# Editing a minibinder against flagellar protein FliT

The starting design is a 79-residue minibinder whose two helices lie against a largely helical target, the flagellar protein FliT from Clostridium.

Target sequence: MDLDECLETYKAITLELIEKTKHGEDLEELLAQRSKVINEIGNIDFSKEELKNKISDLLILELDSELQSLVKAEKIKTKKQIDALRKNREARKNYGKIQEKPNFFSARS

Starting binder sequence: MSSKSSKKIEKAIEEAREIREELYDLFEEVKEMKKESKDDDDDEEEASKLLKKIKKLIKLDVKTMKQSLYLRGVIGEDQ

Predicted complex (target, then binder):
Amino acid sequence: MDLDECLETYKAITLELIEKTKHGEDLEELLAQRSKVINEIGNIDFSKEELKNKISDLLILELDSELQSLVKAEKIKTKKQIDALRKNREARKNYGKIQEKPNFFSARS
Amino acid sequence: MSSKSSKKIEKAIEEAREIREELYDLFEEVKEMKKESKDDDDDEEEASKLLKKIKKLIKLDVKTMKQSLYLRGVIGEDQ
């Protein structure tokens, strides 16, 4: 597999990662495939300038930046879910003031 | 030029680190909420789902950044 095929495969996998991240789908297989392609790139002889030009032409680093931004967006969504859970729990505690003291210190106290 | 590319790489690394740190903080927060929710199965289950989601996000962030840094390191040992 030559360098062009490897980089186009990396790009295609990254595009799939972006789409599946938006929909909360499982990403394990795609991440493994991307690692495999990176290992194959490491086994190919090329100049650094050749690699740099091909990565630039394919906009691969821009796609990687987009994926990083999606992780950040998912973190923000997760924080909102945590805040909602906390609010709902606090509302229920105010109506049923039950002091729960299970063995919180069972490992240390 | 090389300095500019190096700064972009450093910024991306720092952003990934900040995302991971915040995800770990969120993980610990939800872990505490799960302990406090032992008396409510729905809250405990929701907290467990959030813990799994945070772990998946941490893994995604770590793996995608490592893979991206490999390419940036090969082309951008100075970029």
């Amino acid at each position: 597999m030559d360098l062009d095929e490897c980089l186009e495969t990396y790009k295609a996998i990254t595009l799939e990662l972006i789409e599946k991240t938006k929909h909360g789908e499982d990403l394990e297989e795609l991440l493994a495939q991307r690692s495999k392609v990176i290992n194959e790139i490491g086994n190919i002889d090329f100049s650094k300038e050749e690699l740099k030009n091909k990565i630039s032409d394919l906009l691969i680093l821009e796609l990687d930046s987009e994926l990083q931004s999606l992780v950040k967006a998912e973190k923000i969504k997760t924080k909102k879910q945590i805040d909602a859970l906390r609010k709902n729990r606090e509302a229920r505690k105010n109506y049923g003031k039950i002091q729960e003291k299970p063995n919180f210190f069972s490992a240390r106290s | 030029m090389s300095s500019k590319s190096s700064k972009k790489i450093e910024k991306a690394i720092e952003e990934a680190r900040e995302i991971r740190e915040e995800l770990y903080d969120l993980f610990e927060e939800v872990k505490e909420m799960k302990k406090e929710s032992k008396d409510d199965d729905d809250d405990e289950e929701e907290a467990s789902k959030l813990l799994k989601k945070i772990k998946k996000l941490i893994k995604l962030d770590v793996k995608t950044m490592k893979q991206s840094l490999y390419l940036r390191g090969v082309i951008g040992e100075d970029q």

The binder's first helix follows the target from Gln68 to Arg89. Its second runs back from around target Leu85, past target Leu31 and Val71, to target Leu51 and Ile55. All structures and binding effects here come from computation, with no measurement behind them.

Each variant is built from the best design so far, called the reference, and compared with it. Edited residues always belong to the binder.

## Glutamine in place of Asp43, tryptophan in place of Thr64

Asp43 forms a salt bridge with target Arg92. Thr64 has a backbone hydrogen bond with target Arg34 and touches target Leu67. Would this variant outcompete the reference?

Plausibly not; the predictions are evenly matched, and the reference stays. Gln43 trades the bridge for contact with target Leu85 and Arg89. Trp64 loses the bond to target Arg34, but hydrogen-bonds to target Asp64 and rests against target Leu67 and Gln68. Gains and losses may cancel.

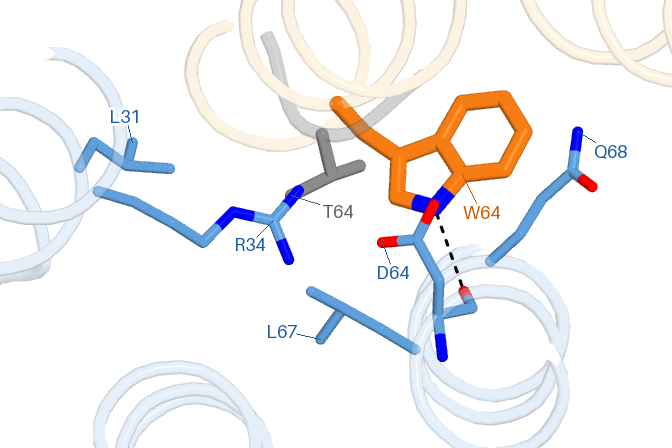
Tryptophan in place of Thr64, with the old side chain gray, the new one orange, and target Leu31, Arg34, Asp64, Leu67 and Gln68 blue. The close-ups each come from a single predicted structure, whose polar contacts are dashed; some don't hold up in repeat predictions, and the text doesn't count them.

## Tyrosine in place of Leu57

Leu57, on the second helix, leans on target Glu74. Is tyrosine an upgrade for binding?

No, it's a predicted downgrade, and leucine stays. Tyr57 touches the same glutamate, so the contacts don't explain the loss. A rigid ring may fit here less comfortably.

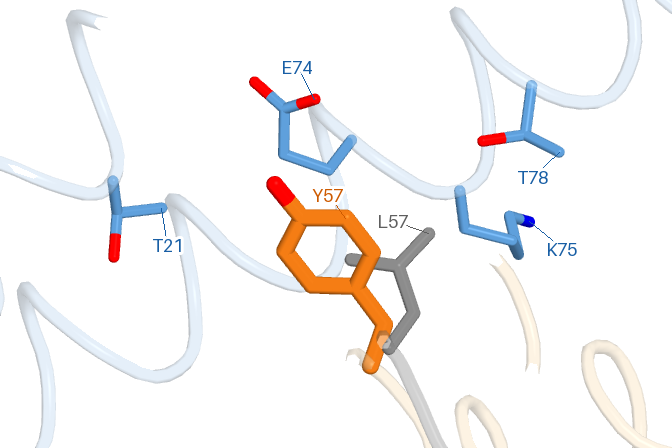
Tyrosine in place of Leu57, near target Thr21, Glu74, Lys75 and Thr78.

## Aspartate in place of Glu22

Glu22, on the first helix, lies against target Lys75 and forms a salt bridge with it. Does the aspartate variant hold the target more tightly?

Seemingly yes, by a large predicted margin, and it becomes the reference. Asp22 keeps both interactions. Elsewhere, binder Glu15 reaches target Gln68 and binder Met33 reaches target Ile82, while binder Ile75 leaves target Lys52. These shifts hardly explain so large a gain. Perhaps the shorter acid makes the same bridge with less flexibility to give up.

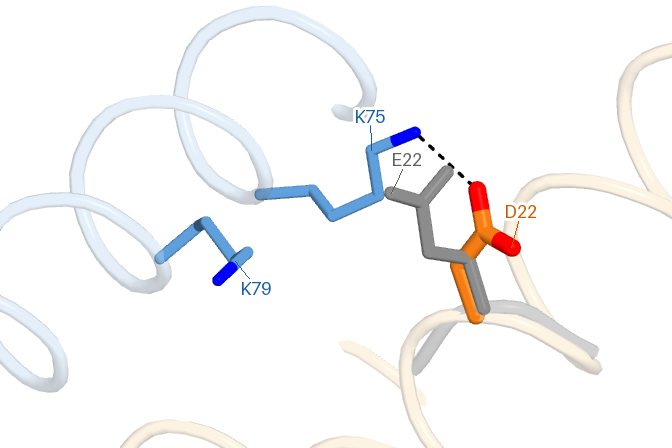
Aspartate in place of Glu22, beside target Lys75 and Lys79.

## Glutamate in place of Asp42

Asp42, early in the second helix, has no lasting contact with the target. Would the glutamate variant outcompete the reference?

Plausibly not; they look level in the prediction, so Asp42 stays. The longer acid finds no partner either, which likely explains the tie.

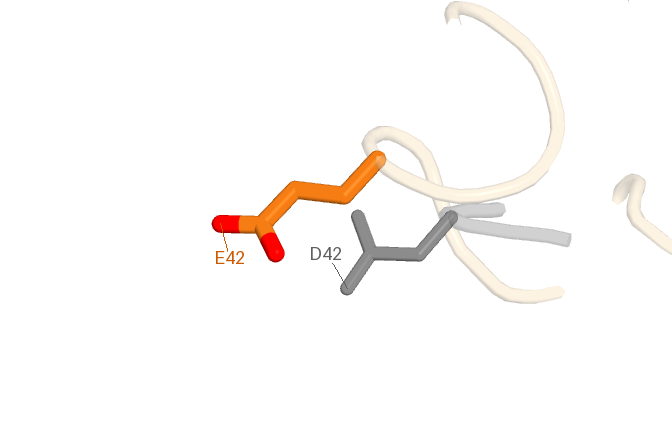
Glutamate in place of Asp42, with no target residue close enough to draw.

## Methionine in place of Lys59

Lys59 rests against target Glu28 and pairs with its charge. Is methionine an upgrade?

No, the model makes it a downgrade, and lysine stays. Met59 touches target Glu28 and Leu31 but cannot form a salt bridge. Binder Lys63 also loses a bridge to that glutamate, and binder Glu15 loses one to target Lys72. Added nonpolar contact apparently cannot replace the charge pairing.

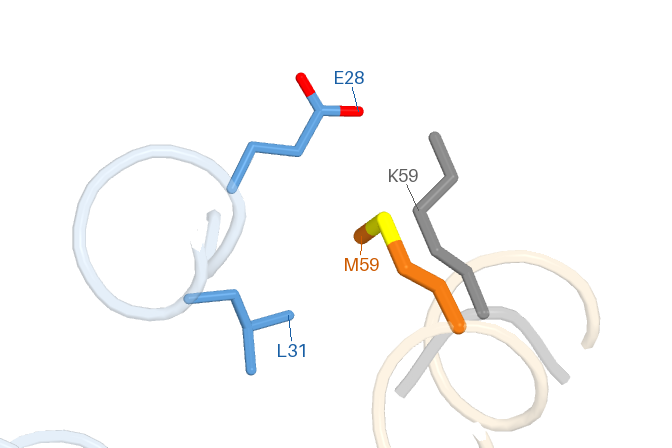
Methionine in place of Lys59, beside target Glu28 and Leu31.

## Isoleucine in place of Ser37, lysine in place of Gln67

Ser37 only grazes target Arg89. Gln67 hydrogen-bonds to target Arg34, Ser35 and the backbone of Leu31, and lies against target Ile38. Does this variant hold on more tightly?

Seemingly not; its predicted grip loosens, and both edits are dropped. Ile37 settles against target Arg89, but Lys67 loses the hydrogen bonds and merely brushes target Ile38. An amide can both donate and accept hydrogen bonds, whereas lysine only donates. That is the likelier cause, though neither edit is tested alone.

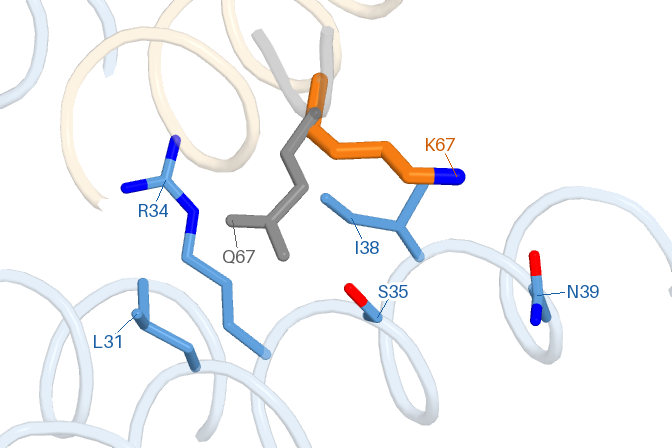
Lysine in place of Gln67, near target Leu31, Arg34, Ser35, Ile38 and Asn39.

## Aspartate in place of Glu15

Glu15 touches target Gln68 and forms a salt bridge with target Lys72. Would the aspartate variant outcompete the reference?

Plausibly not; the computed result is about even, and the reference stands. Asp15 loses the bridge and scarcely reaches target Gln68, which suggests these contacts contribute little.

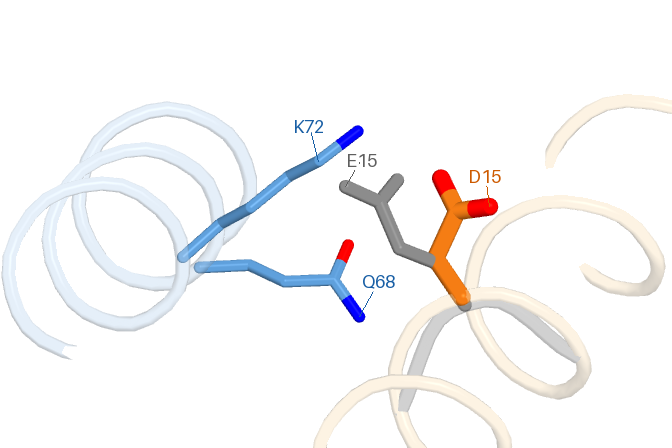
Aspartate in place of Glu15, near target Gln68 and Lys72.

## Lysine in place of Leu60, glutamate in place of Leu71

Leu60 nestles among target Thr21, Leu27, Leu31 and Val71. Leu71 sits against target Tyr10 and Ile55. Is this pair an upgrade?

No, it's a large predicted downgrade, and both leucines stay. The model cannot place the variant reliably, so its contacts are unknown. Burying charges in greasy patches is probably costly, though the blame cannot be divided between the edits.

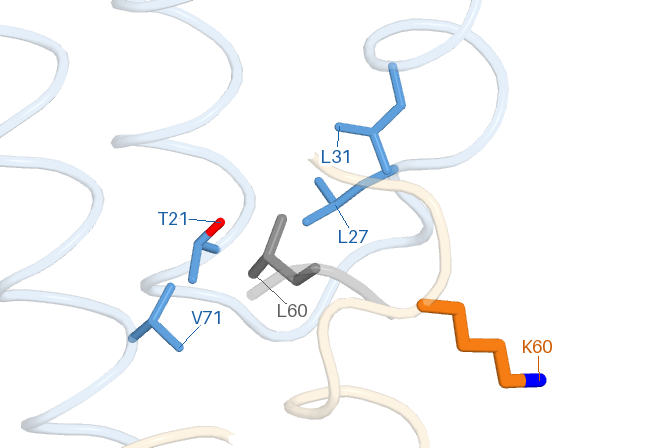
Lysine in place of Leu60, overlaid on the reference's pose with target Thr21, Leu27, Leu31 and Val71.

## Alanine in place of Glu46, isoleucine in place of Leu60

Glu46 lies against target Leu85, and Leu60 occupies the patch just described. Does this variant hold on more tightly?

Seemingly not; its modelled grip loosens greatly, and neither edit is kept. Ala46 falls out of contact. Ile60 keeps target Leu27 and Val71 but loses Thr21 and Leu31. Isoleucine branches closer to the backbone and may fill the patch poorly, but either edit could be responsible.

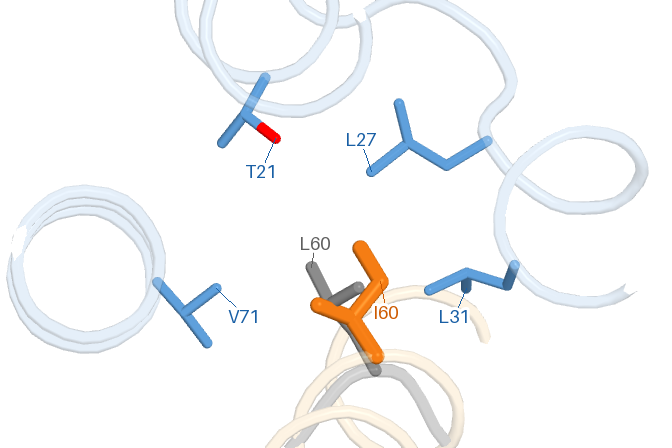
Isoleucine in place of Leu60, with target Thr21, Leu27, Leu31 and Val71.

## Histidine in place of Glu15, methionine in place of Ile54

Glu15 meets target Gln68 and Lys72, while Ile54 rests on target Thr78. Would this variant outcompete the reference?

No, it is predicted to lose heavily, and the reference stands. His15 only skims target Gln68, and Met54 extends to target Lys75 as well as Thr78. Binder Ile19 and Leu23 lose contact with target Lys72 and Lys75, respectively. Since aspartate at 15 sheds similar contacts harmlessly, suspicion falls on methionine, which may crowd the first helix.

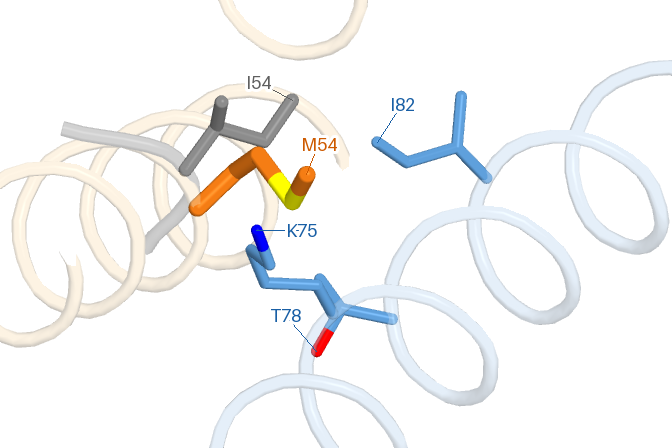
Methionine in place of Ile54, near target Lys75, Thr78 and Ile82.

## Isoleucine in place of Leu26, valine in place of Ile75

Leu26 touches target Lys79 and Ile82. Ile75, late in the second helix, touches target Leu51 and Ile55. Is this pair an upgrade?

No, it's a steep computed downgrade, and both edits are dropped. Ile26 keeps its partners, while Val75 exchanges target Leu51 for Lys52. Binder Ala12 and Glu15 let go of target Gln68. Small shape changes may unsettle the wider fit, but the contacts point to neither edit clearly.

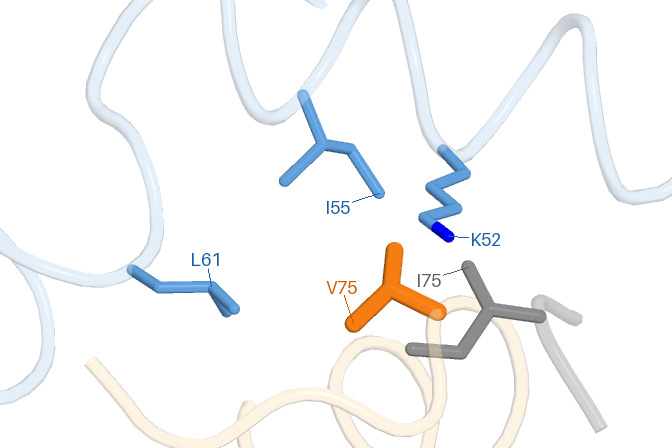
Valine in place of Ile75, with the old binder overlaid on the new pose near target Lys52, Ile55 and Leu61.

## Tyrosine in place of Ala12, arginine in place of Glu15

Ala12 has a backbone hydrogen bond with target Gln68. Glu15 touches that glutamine and pairs with target Lys72. Does this variant hold on more tightly?

Seemingly yes; predicted binding improves, and it becomes the reference. Tyr12 keeps the bond and adds contact with target Gln68, which Arg15 also touches, though the salt bridge is gone. Binder Lys59, Thr64 and Ser68 gain contact with target Leu31, Arg34 and Asp64, respectively. Fuller coverage of the glutamine may help, but the credit belongs to the pair.

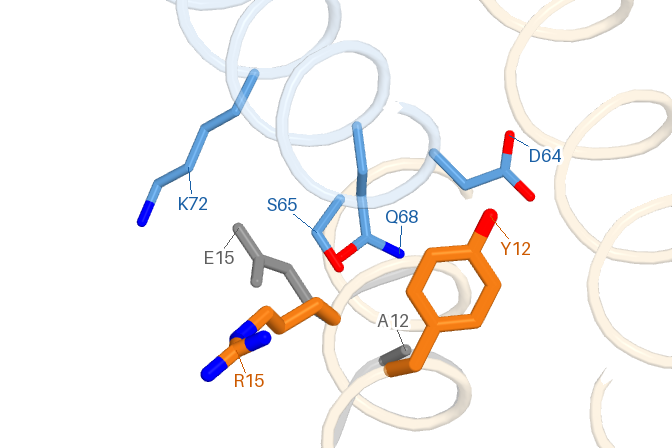
Tyrosine in place of Ala12 and arginine in place of Glu15, near target Asp64, Ser65, Gln68 and Lys72.

## Tryptophan in place of Ile54

Ile54 rests on target Thr78. Would the tryptophan variant outcompete the reference?

No, the prediction has it losing badly, and isoleucine stays. Trp54 leaves target Thr78 for Lys75, and binder Tyr12 and Arg15 lose target Gln68 despite new salt bridges elsewhere. As with methionine, a side chain that reaches farther may displace the first helix.

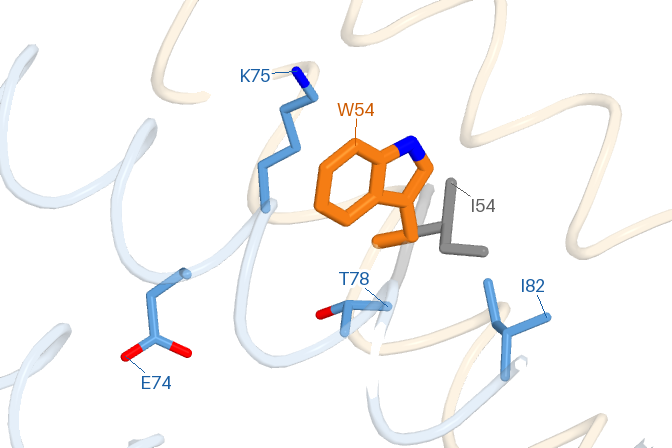
Tryptophan in place of Ile54, near target Glu74, Lys75, Thr78 and Ile82.

## Glutamate in place of Asp42, arginine in place of Lys56

Neither Asp42 nor Lys56 keeps up any contact with the target. Is this pair an upgrade?

No, it's a sideways move in the model, and neither edit is kept. Glu42 stays free, while Arg56 hydrogen-bonds to the backbone of target Gly24. A bond at the rim, competing with water, probably adds little.

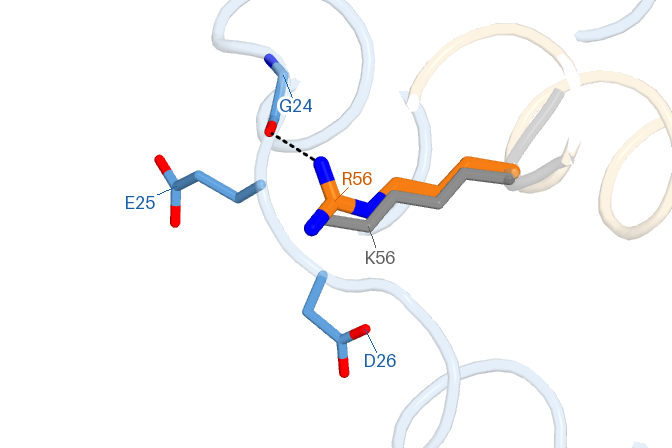
Arginine in place of Lys56, near target Gly24, Glu25 and Asp26.

## Glutamate in place of Asp42, with Tyr12 and Arg15 present

Asp42 has no regular target partner in this reference. Does the glutamate variant hold on more tightly?

Seemingly not; its predicted grip stays similar, and aspartate remains. Glu42 again engages nothing, consistent with a position outside the interface.

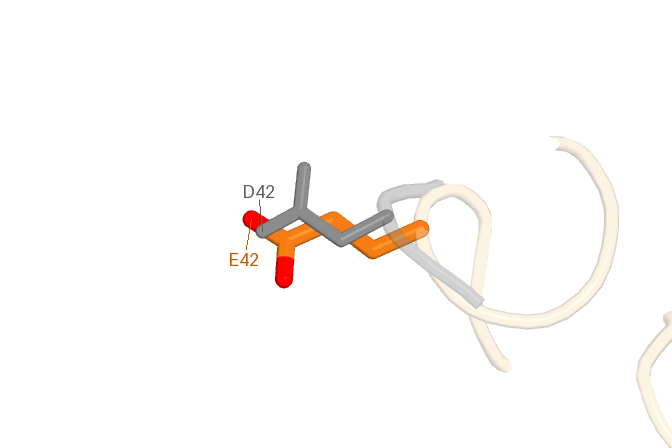
Glutamate in place of Asp42, with no target residue within drawing range.

## Tryptophan in place of Glu46

Glu46 lies against target Leu85. Would the tryptophan variant outcompete the reference?

Plausibly not; they are modelled as evenly matched, and glutamate stays. Trp46 touches the same leucine, so this spot seems to accept bulk without rewarding it.

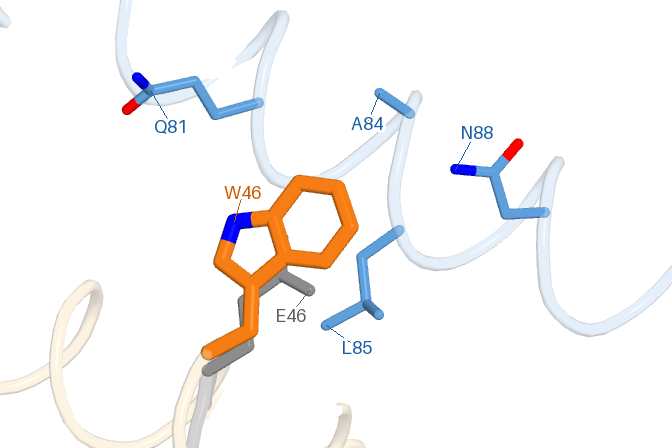
Tryptophan in place of Glu46, near target Gln81, Ala84, Leu85 and Asn88.

## The final design and what FliT wants

The best design carries Tyr12, Arg15 and Asp22. It is predicted to bind far better than the start, with a confidently modelled interface.

Final binder sequence: MSSKSSKKIEKYIERAREIREDLYDLFEEVKEMKKESKDDDDDEEEASKLLKKIKKLIKLDVKTMKQSLYLRGVIGEDQ

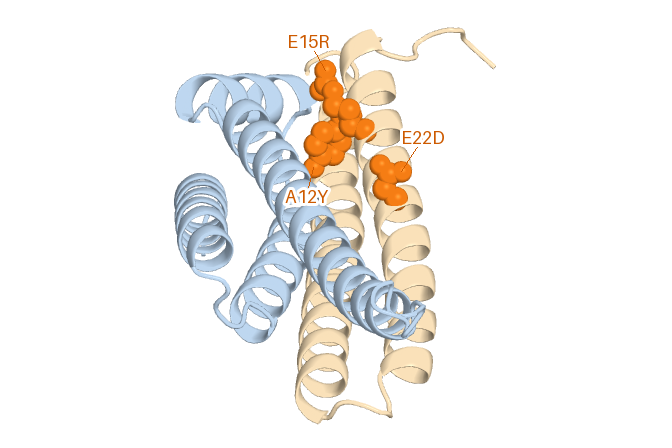
The final complex, with the target pale blue, the binder pale orange, and the side chains at binder positions 12, 15 and 22 as orange spheres.

The predictions favor closely fitting nonpolar side chains along the binder: Ile54 on target Thr78, Leu57 by target Glu74, and Leu60 among target Leu27, Leu31 and Val71. Leu26, Leu71 and Ile75 also look worth keeping, although they, like Leu60, are only changed in paired edits.

Among polar contacts, the predictions favor a short acid at 22 for target Lys75, a positive charge at 59 for target Glu28, and probably glutamine at 67 for target Arg34 and Ser35. Tyr12 and Arg15 together suit target Gln68. Binder positions 42, 43, 46, 56 and 64 accept some changes without evident gain.

The edits to avoid, by these predictions, are charges in the greasy patches, bulky rings at 54 or 57, and swaps that strip away the polar partners of 59 or 67. Even exchanges among leucine, isoleucine and valine deserve caution at this interface.